# Fitting an antibody Fv to a cupin surface

The site on this cupin type-2 domain-containing protein poses a mixed chemical problem: its strands and loops set methionine and proline alongside charged side chains and exposed backbone. A binder has to cover the nonpolar surface while compensating any polar group that it strips of water.

Target sequence: MLIEFDKMETTVMPHLRGGEKEVSAKMYADPLGKIMRGTLIPGASIGLHTHETSSEIIYILSGAGKVLCDGTYEPLGPGSCHYCPKGHEHSLINDSPEGGEDLTFFAVVPEQ

Starting Fv: VH: QITLKESGPTLVKPTQTLTLTCTFSGFSLSTDPVWLSWIRQPPGKALEWLASIVTGLYELYNPSLKSRLTVTKDTSKNQVVLTMTNMDPVDTATYYCARMNLAPFAYWGQGTLVTVSS VL: DIQMTQSPSSLSTSVGDRVTITCRASQDSDYNVAWYQQKPGKAPKLLIYDAESLQSGVASRFSGSGSGTDFTFTISSLQPEDVATYFCQQFLKGTFTFGQGTKLEIK

Modelled complex:
């Protein structure tokens, strides 16, 4: 099965998990999890949340930002791979100033 | 433009097998990662999910009804078929076909009322 | 058994009022809850998915919140066209489960 993000509609999710601004994503979902390609504009974030039934893997395609995971901030850039295990909390942040680059990422949210 | 339409008998006798067809357009079960589901609603009562088919993956059934249900596809006709055995008057309901991808059940057919009576 | 318990079963209020409907899941659903509007003789219409996300083309007066087991649906200012029955729905462990509905009317 091939997932072609370029043929998919974009979903815009304002203040996802209590974050800043919005997340724009092309997203496939089924009972086994979610697979997406997403974008955070400068100053946008996915708010801090816990994965109760799943984990999350986030691979950065372009731009820069940071992740908050279990109380620790870690910087992210192209080629960074962040892993949030089941039962752990994280937040994804594009902390670039206005006029900076979008943070683009590939993510998988497998159910466990 | 995505459309779904249910078709089949409107009257079935107790013990008979119900066969309903969902005919759809605007997407492909062979190329699009979507779910087609059957949901029913008895008059004045809650919706009840029956079964789902994911093209090229698997089928899911409501555990309480699994022994009575079969969902099949005909990709050449853009159809999904529900078969429900041993019909009873309590199975009288409006039967819906619905599509899911990211948003669960964003697209619904108009429904078809099936009455089960002698 | 996976169950969604919806409250209240019916509600009568005035145009412009804030409306709040709740669902309690018998098992932790994370964010996998949706809300539907259904008018008599019509199929349900999806309003909210992923507990909090507004479906495309749905008015901004509709909102959802919650996670885990407790979920809330809100109409910020009731309009005459909002007279309908509202349902929550959970997806968990390969199963879709619906609440029994809340019939909303205007005084």
């Amino acid at each position: 099965m091939l997932i072609e993000f370029d043929k998919m509609e974009t979903t815009v999710m304002p203040h996802l998990r209590g974050g800043e601004k919005e997340v724009s994503a092309k997203m496939y979902a089924d009972p086994l999890g979610k697979i997406m390609r997403g974008t955070l504009i400068p100053g946008a974030s996915i708010g801090l949340h816990t994965h109760e039934t799943s984990s999350e893997i986030i691979y950065i395609l372009s731009g820069a930002g940071k992740v908050l995971c279990d109380g620790t901030y870690e910087p992210l850039g192209p080629g960074s791979c962040h892993y949030c295990p089941k039962g752990h909390e994280h937040s994804l942040i594009n902390d670039s100033p206005e006029g900076g680059e979008d943070l683009t990422f590939f993510a998988v949210v497998p159910e466990q | 433009q995505i459309t779904l339409k249910e078709s089949g008998p409107t009257l079935v006798k107790p013990t008979q097998t119900l066969t309903l067809t969902c005919t759809f357009s605007g997407f492909s079960l062979s190329t699009d990662p979507v779910w087609l589901s059957w949901i029913r609603q008895p008059p004045g009562k809650a919706l009840e999910w029956l079964a789902s088919i994911v093209t090229g993956l698997y089928e899911l059934y409501n555990p309480s009804l699994k022994s009575r249900l079969t969902v099949t596809k005909d990709t050449s006709k853009n159809q999904v078929v529900l078969t429900m055995t041993n019909m009873d008057p309590v199975d009288t309901a409006t039967y819906y076909c619905a599509r899911m991808n990211l948003a669960p059940f964003a697209y619904w057919g108009q429904g078809t009322l099936v009455t089960v009576s002698s | 058994d996976i169950q969604m318990t919806q409250s209240p079963s019916s509600l009568s209020t005035s145009v412009g009022d804030r409306v709040t409907i709740t669902c309690r899941a018998s098992q932790d659903s994370d964010y996998n809850v949706a809300w539907y509007q259904q008018k008599p003789g019509k199929a349900p219409k999806l309003l909210i998915y992923d507990a909090e996300s507004l479906q495309s083309g749905v008015a901004s007066r509709f909102s959802g919140s919650g996670s885990g087991t407790d979920f809330t649906f809100t109409i910020s200012s009731l309009q005459p066209e909002d007279v309908a029955t509202y349902f929550c729905q959970q997806f968990l462990k390969g199963t879709f489960t619906f609440g029994q509905g809340t019939k909303l009317e205007i005084k």

The structures here are computed rather than measured, and every statement about binding is a prediction drawn from the modelled interface. Antibody residues are marked heavy or light and numbered sequentially along each chain.

In the starting model, heavy W35, Y58 and L60 and light F91 gather around target P31. Light Y31 lies against target R17, which forms salt bridges with light D50 and E52. Each mutant is made from the running best and compared with it, beginning with this design.

## Light Y31→K

Light Y31→K is predicted to bind more weakly than the start. The CDR-L1 tyrosine rests against target R17, and lysine would replace its aromatic face with a positive charge beside the arginine. That is a plausible penalty, but the mutant cannot be placed reliably, so its contacts are unknown.

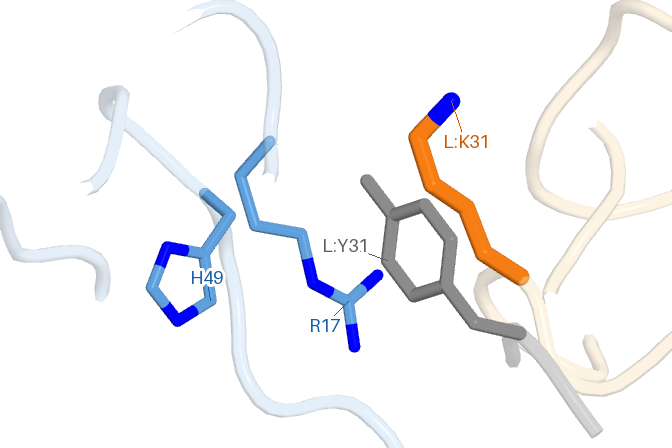
Light Y31→K near target R17 and H49, with the old side chain gray, the new one orange and target residues blue. Only one of the repeated predictions is pictured each time, with dashes for its possible hydrogen bonds; some don't hold up in repeat predictions, and the text doesn't count them.

## Heavy Y58→F + light Y31→G

Weaker binding is also predicted for heavy Y58→F + light Y31→G. The first substitution removes a hydroxyl from a CDR-H2 ring touching target P31; the second removes the whole side chain next to target R17. Glycine is the more drastic change, but the pose is uncertain and the effects cannot be separated.

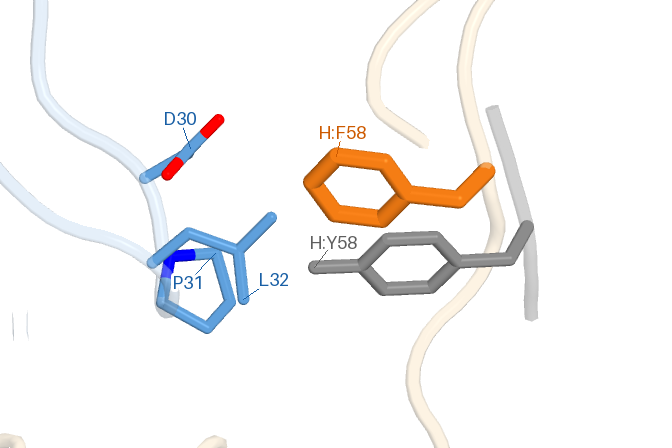
Heavy Y58→F beside target D30, P31 and L32.

## Heavy P33→Y

Heavy P33→Y lowers the predicted affinity. This CDR-H1 proline sits against target M1 and Y28. Tyrosine needs more room and gives up proline's restraint on the backbone; either might matter, although there is no dependable pose in which to check.

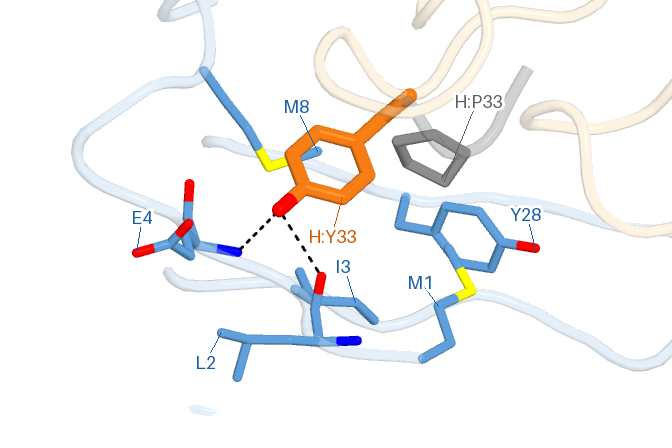
Heavy P33→Y among target residues including M1, E4, M8 and Y28.

## Light D30→T

With light D30→T, the Fv is predicted to bind more weakly, and the start remains the running best. The CDR-L1 aspartate only grazes target T50, E52, T53 and S54. Threonine removes the charge and branches near the backbone, but these faint contacts and an unresolved mutant pose leave the result unexplained.

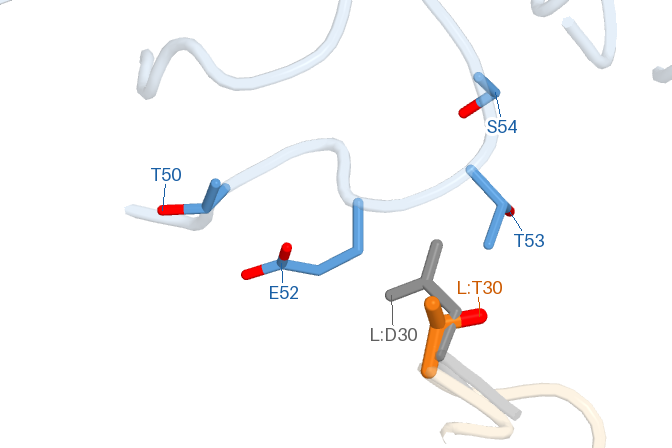
Light D30→T laid onto the earlier design's pose, near target T50, E52, T53 and S54.

## Light S53→V

Light S53→V is predicted to bind much more tightly and becomes the running best. Serine at this CDR-L2 position scarcely reaches target M13, whereas valine settles against it. Its methyl groups suit methionine's nonpolar side chain, so better hydrophobic burial is the likely gain.

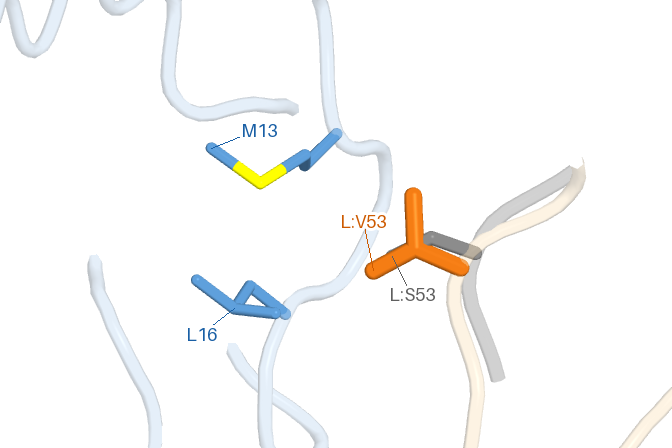
Light S53→V beside target M13 and L16.

## Light D30→Q

Predicted binding falls sharply with light D30→Q. In the running best, the aspartate is now closely engaged: it contacts target H51, E52 and T53, and hydrogen-bonds to the backbone of target E52 and T53 and the side chains of target T53 and S54. Glutamine loses the S54 bond and the packing against E52 and T53, although heavy Y58 gains contact with target P31. This target loop seems to prefer a short carboxylate to a longer, neutral amide.

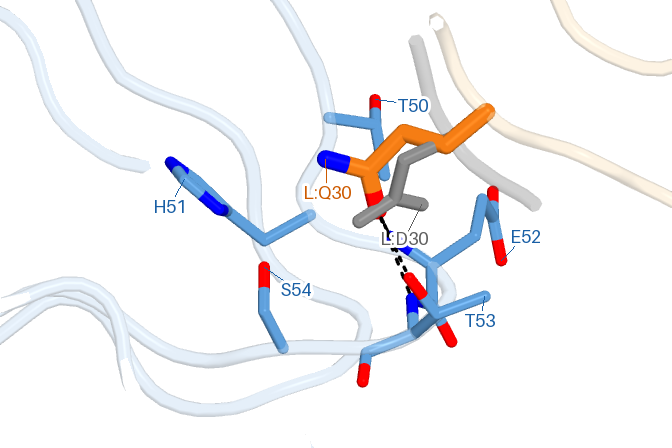
Light D30→Q along target residues T50 to S54.

## Heavy A103→Y + heavy P104→A

Heavy A103→Y + heavy P104→A is predicted to bind far more tightly, and both substitutions are carried forward. Neither original CDR-H3 residue makes a lasting target contact. The new tyrosine lies against target A29, D30 and K34 and hydrogen-bonds to the backbone of target D30 and G33, while light Y49 picks up target T11. The tyrosine is the obvious candidate for the gain, but heavy A104, though still without a steady contact, could help by reshaping the loop.

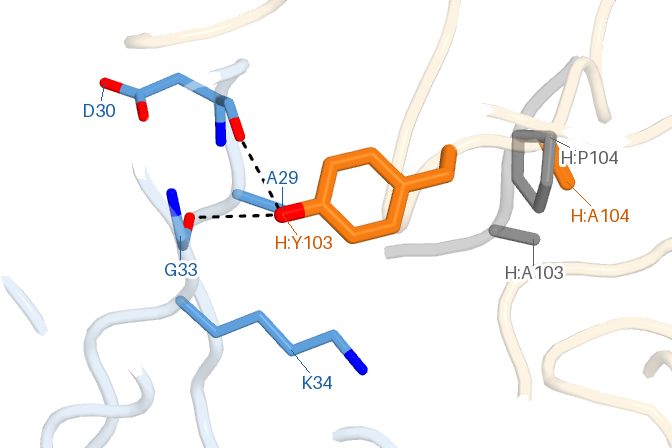
Heavy A103→Y + heavy P104→A near target A29, D30, G33 and K34, with the old binder laid onto the new pose.

## Heavy L102→K + light D28→I

Much weaker binding is predicted for heavy L102→K + light D28→I. In CDR-H3, lysine keeps leucine's contact with target M27 and adds a hydrogen bond to target T11, which light Y49 no longer touches. In CDR-L1, isoleucine removes a negative charge near target E52 but loses contact with target T53. Partly burying a lysine may cost more than its hydrogen bond repays, though either substitution could be responsible.

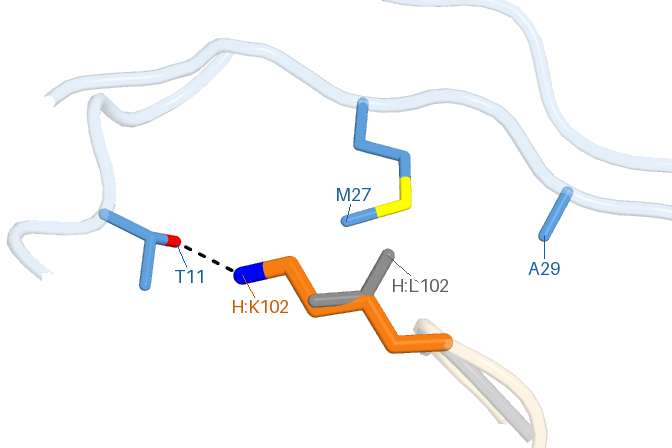
Heavy L102→K near target T11, M27 and A29.

## Light D28→Y

Light D28→Y leaves predicted binding about the same and is not kept. Tyrosine still touches target E52, without the charge repulsion, but loses target T53; light D30 gains a bond to the backbone of target S54. This tolerance points toward the lysine as the previous mutant's problem, although tyrosine is an imperfect stand-in for isoleucine.

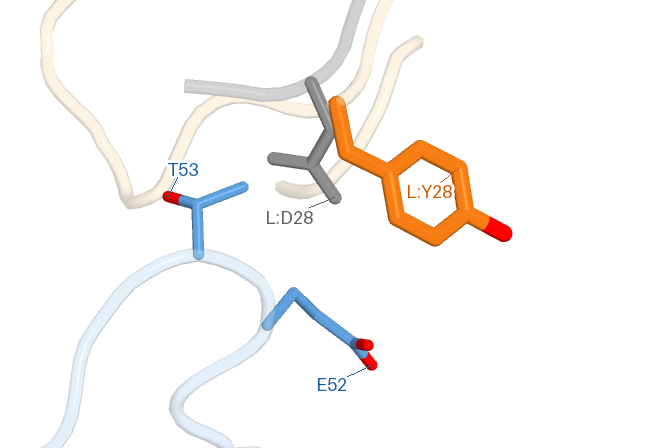
Light D28→Y beside target E52 and T53.

## Heavy Y58→I

The heavy Y58→I mutant is predicted to bind more weakly. Tyrosine only brushes target D30 and L32 in the running best, and isoleucine is similarly marginal against target D30 and P31. A broad ring may cover this edge better, but the contacts do not explain the difference.

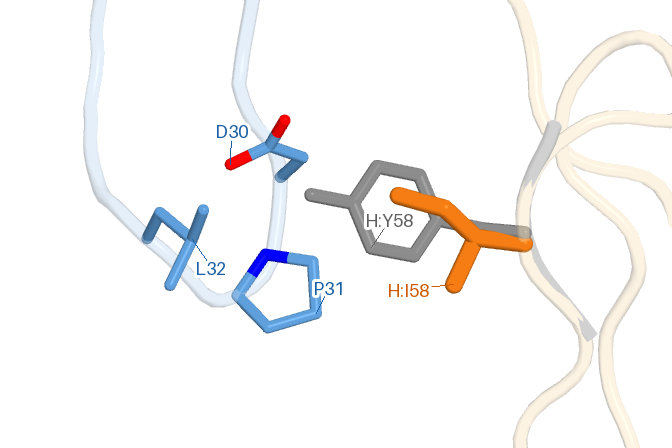
Heavy Y58→I near target D30, P31 and L32.

## Light Y31→H + light E52→D

Together, light Y31→H + light E52→D weaken predicted binding. Histidine stays against target R17 but lacks tyrosine's contact with target H49. In CDR-L2, aspartate preserves the salt bridge to target R17 and the bond to its backbone, yet loses glutamate's packing against target L16 and R17. Both replacements are smaller, suggesting that surface coverage matters even when the polar interactions survive.

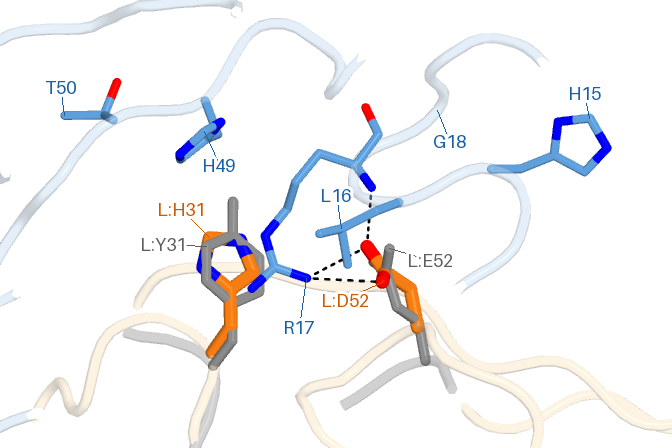
Light Y31→H + light E52→D among target residues including L16, R17 and H49.

## Heavy Y103→F

Heavy Y103→F is predicted to bind more weakly. Phenylalanine keeps the ring contacts with target A29, D30 and K34, but the hydrogen bonds to the backbone of target D30 and G33 disappear. New bonds from heavy Y58 to target D30 and light N32 to target K34 apparently fail to compensate. Because only the hydroxyl is removed, this mutant supports a specific role for it in satisfying the target backbone.

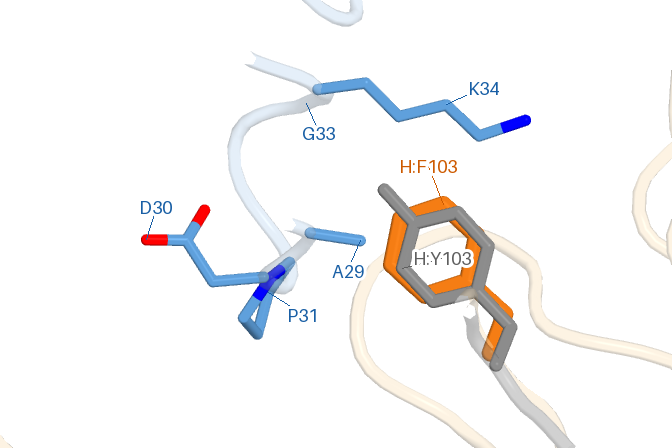
Heavy Y103→F near target A29, D30, P31, G33 and K34.

## Heavy M100→V

Tighter binding is predicted for heavy M100→V, which becomes the running best. The CDR-H3 methionine hardly meets target A29 and valine has no persistent target contact, so the effect is probably indirect. Heavy V54 gains contact with target P31, heavy Y58 reaches target L32, and light D30 bonds to the backbone of target S54. Light D28 escapes its repulsion with target E52, while heavy P33 loses target Y28. The smaller residue may let the Fv seat itself differently.

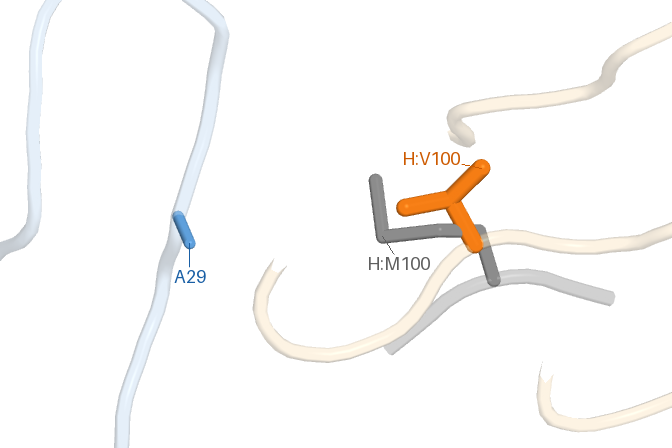
Heavy M100→V near target A29.

## Heavy L102→P + light V53→A

Heavy L102→P + light V53→A causes a large drop in predicted affinity. Proline still touches target M27, but alanine loses valine's contact with target M13, and the repulsion between light D28 and target E52 returns. The loss fits the earlier advantage of valine over serine, though proline could also distort CDR-H3.

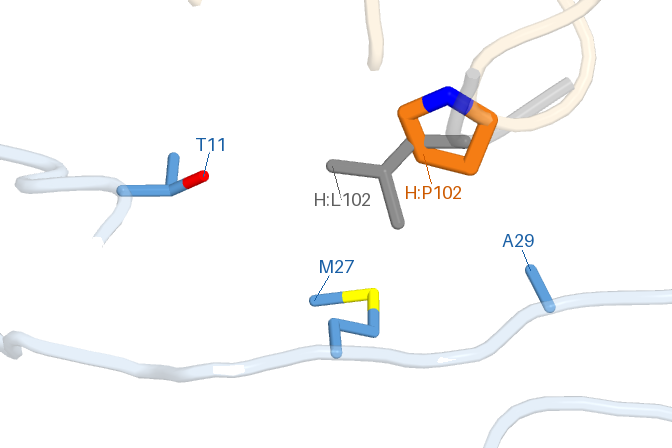
Heavy L102→P near target T11, M27 and A29.

## Heavy W35→R

With heavy W35→R, the Fv is predicted to bind more weakly. The CDR-H1 tryptophan spans target A29, D30 and P31, whereas arginine offers only a hydrogen bond to the A29 backbone. Heavy P33 regains target Y28, but heavy V54 and Y58 lose target P31 and L32, respectively. The flat indole appears to support packing across this whole patch.

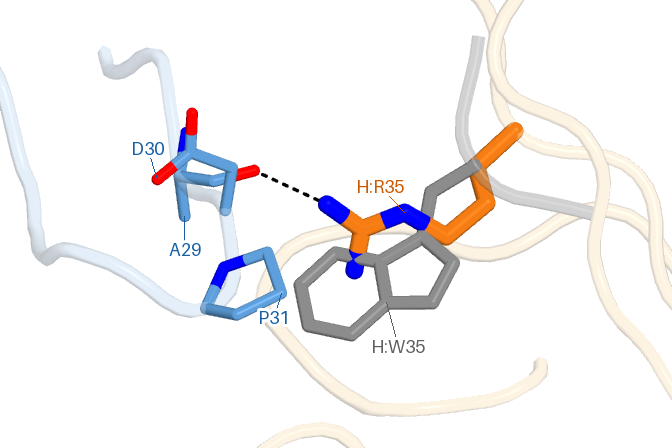
Heavy W35→R beside target A29, D30 and P31.

## Heavy L60→I

Predicted binding is essentially unchanged by heavy L60→I, so leucine stays. Either isomer at this CDR-H2 position meets target P31, suggesting that nonpolar bulk matters more than branching. Elsewhere the changes are mixed: light L92 gains target T53, heavy Y58 loses target P31, and heavy D32 approaches the similarly charged target E4.

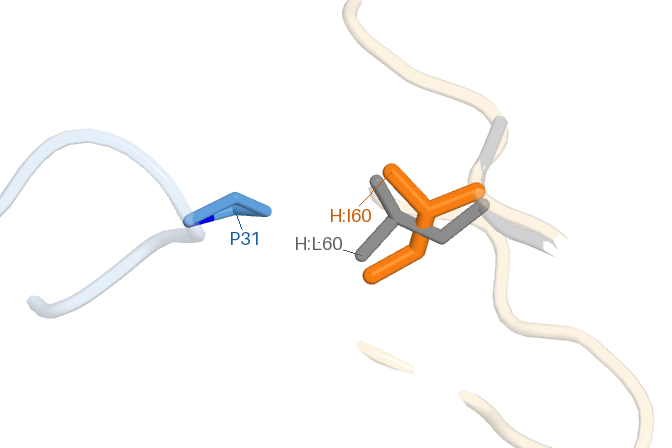
Heavy L60→I beside target P31.

## Light Y31→D

Light Y31→D is predicted to bind more weakly. An acid might seem a natural partner for target R17, but the short aspartate only skims it, giving up tyrosine's contacts with target R17 and H49. Light E52 also loses target L16. With light D50 and E52 already pairing with the arginine, a ring is probably more useful here than another charge.

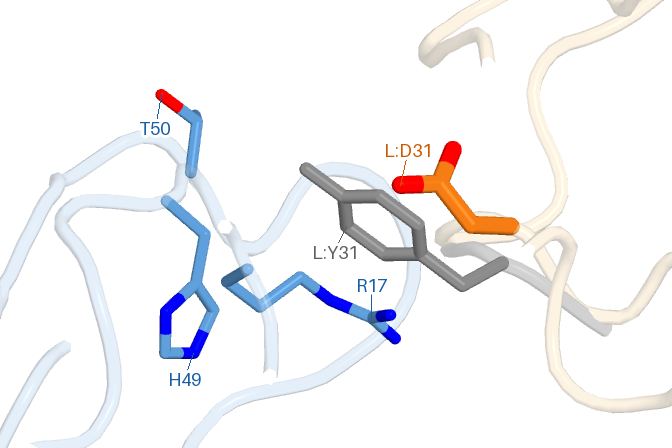
Light Y31→D near target R17, H49 and T50.

## Light S53→V + heavy M100→V + heavy A103→Y + heavy P104→A

The best design overall carries these four substitutions. It is predicted to bind far more tightly than the start, and its interface is modelled with confidence.

Final Fv: VH: QITLKESGPTLVKPTQTLTLTCTFSGFSLSTDPVWLSWIRQPPGKALEWLASIVTGLYELYNPSLKSRLTVTKDTSKNQVVLTMTNMDPVDTATYYCARVNLYAFAYWGQGTLVTVSS VL: DIQMTQSPSSLSTSVGDRVTITCRASQDSDYNVAWYQQKPGKAPKLLIYDAEVLQSGVASRFSGSGSGTDFTFTISSLQPEDVATYFCQQFLKGTFTFGQGTKLEIK

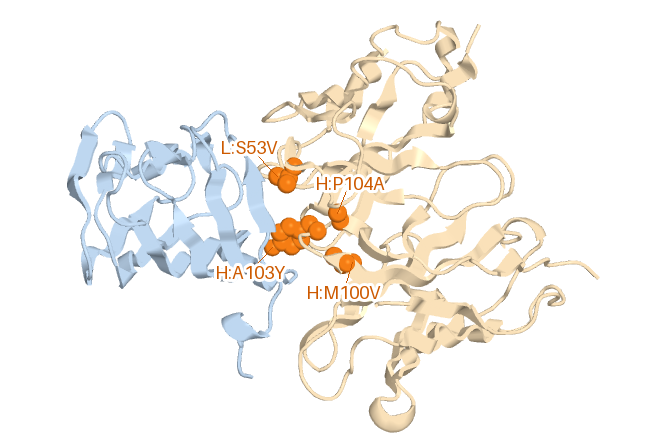
The final complex, with the target pale blue, the binder pale orange and side chains that differ from the start as orange spheres.

## What this target wants

On the heavy side, the predictions favor aromatic and aliphatic cover for the target stretch from A29 to K34. Heavy W35, V54, Y58 and L60, joined by light F91, surround target P31, while heavy Y103 supplies both a ring and a hydroxyl that reaches the target backbone. Valine is preferred to methionine at heavy 100, apparently for its effect on other contacts. The target's methionines are met by nonpolar partners, light V53 at target M13 and, on less direct evidence, heavy L102 at target M27.

The polar loops appear to reward side chains of matching reach: a short aspartate at light 30 for target E52 to S54, and tyrosine at light 31 with the acids light D50 and E52 around target R17. Light 28 and heavy 60 show some latitude. The predictions argue against trading the rings at light 31 and heavy 35 for charges, putting tyrosine at heavy 33, or assuming that a conservative substitution is harmless when it removes a well-placed hydroxyl.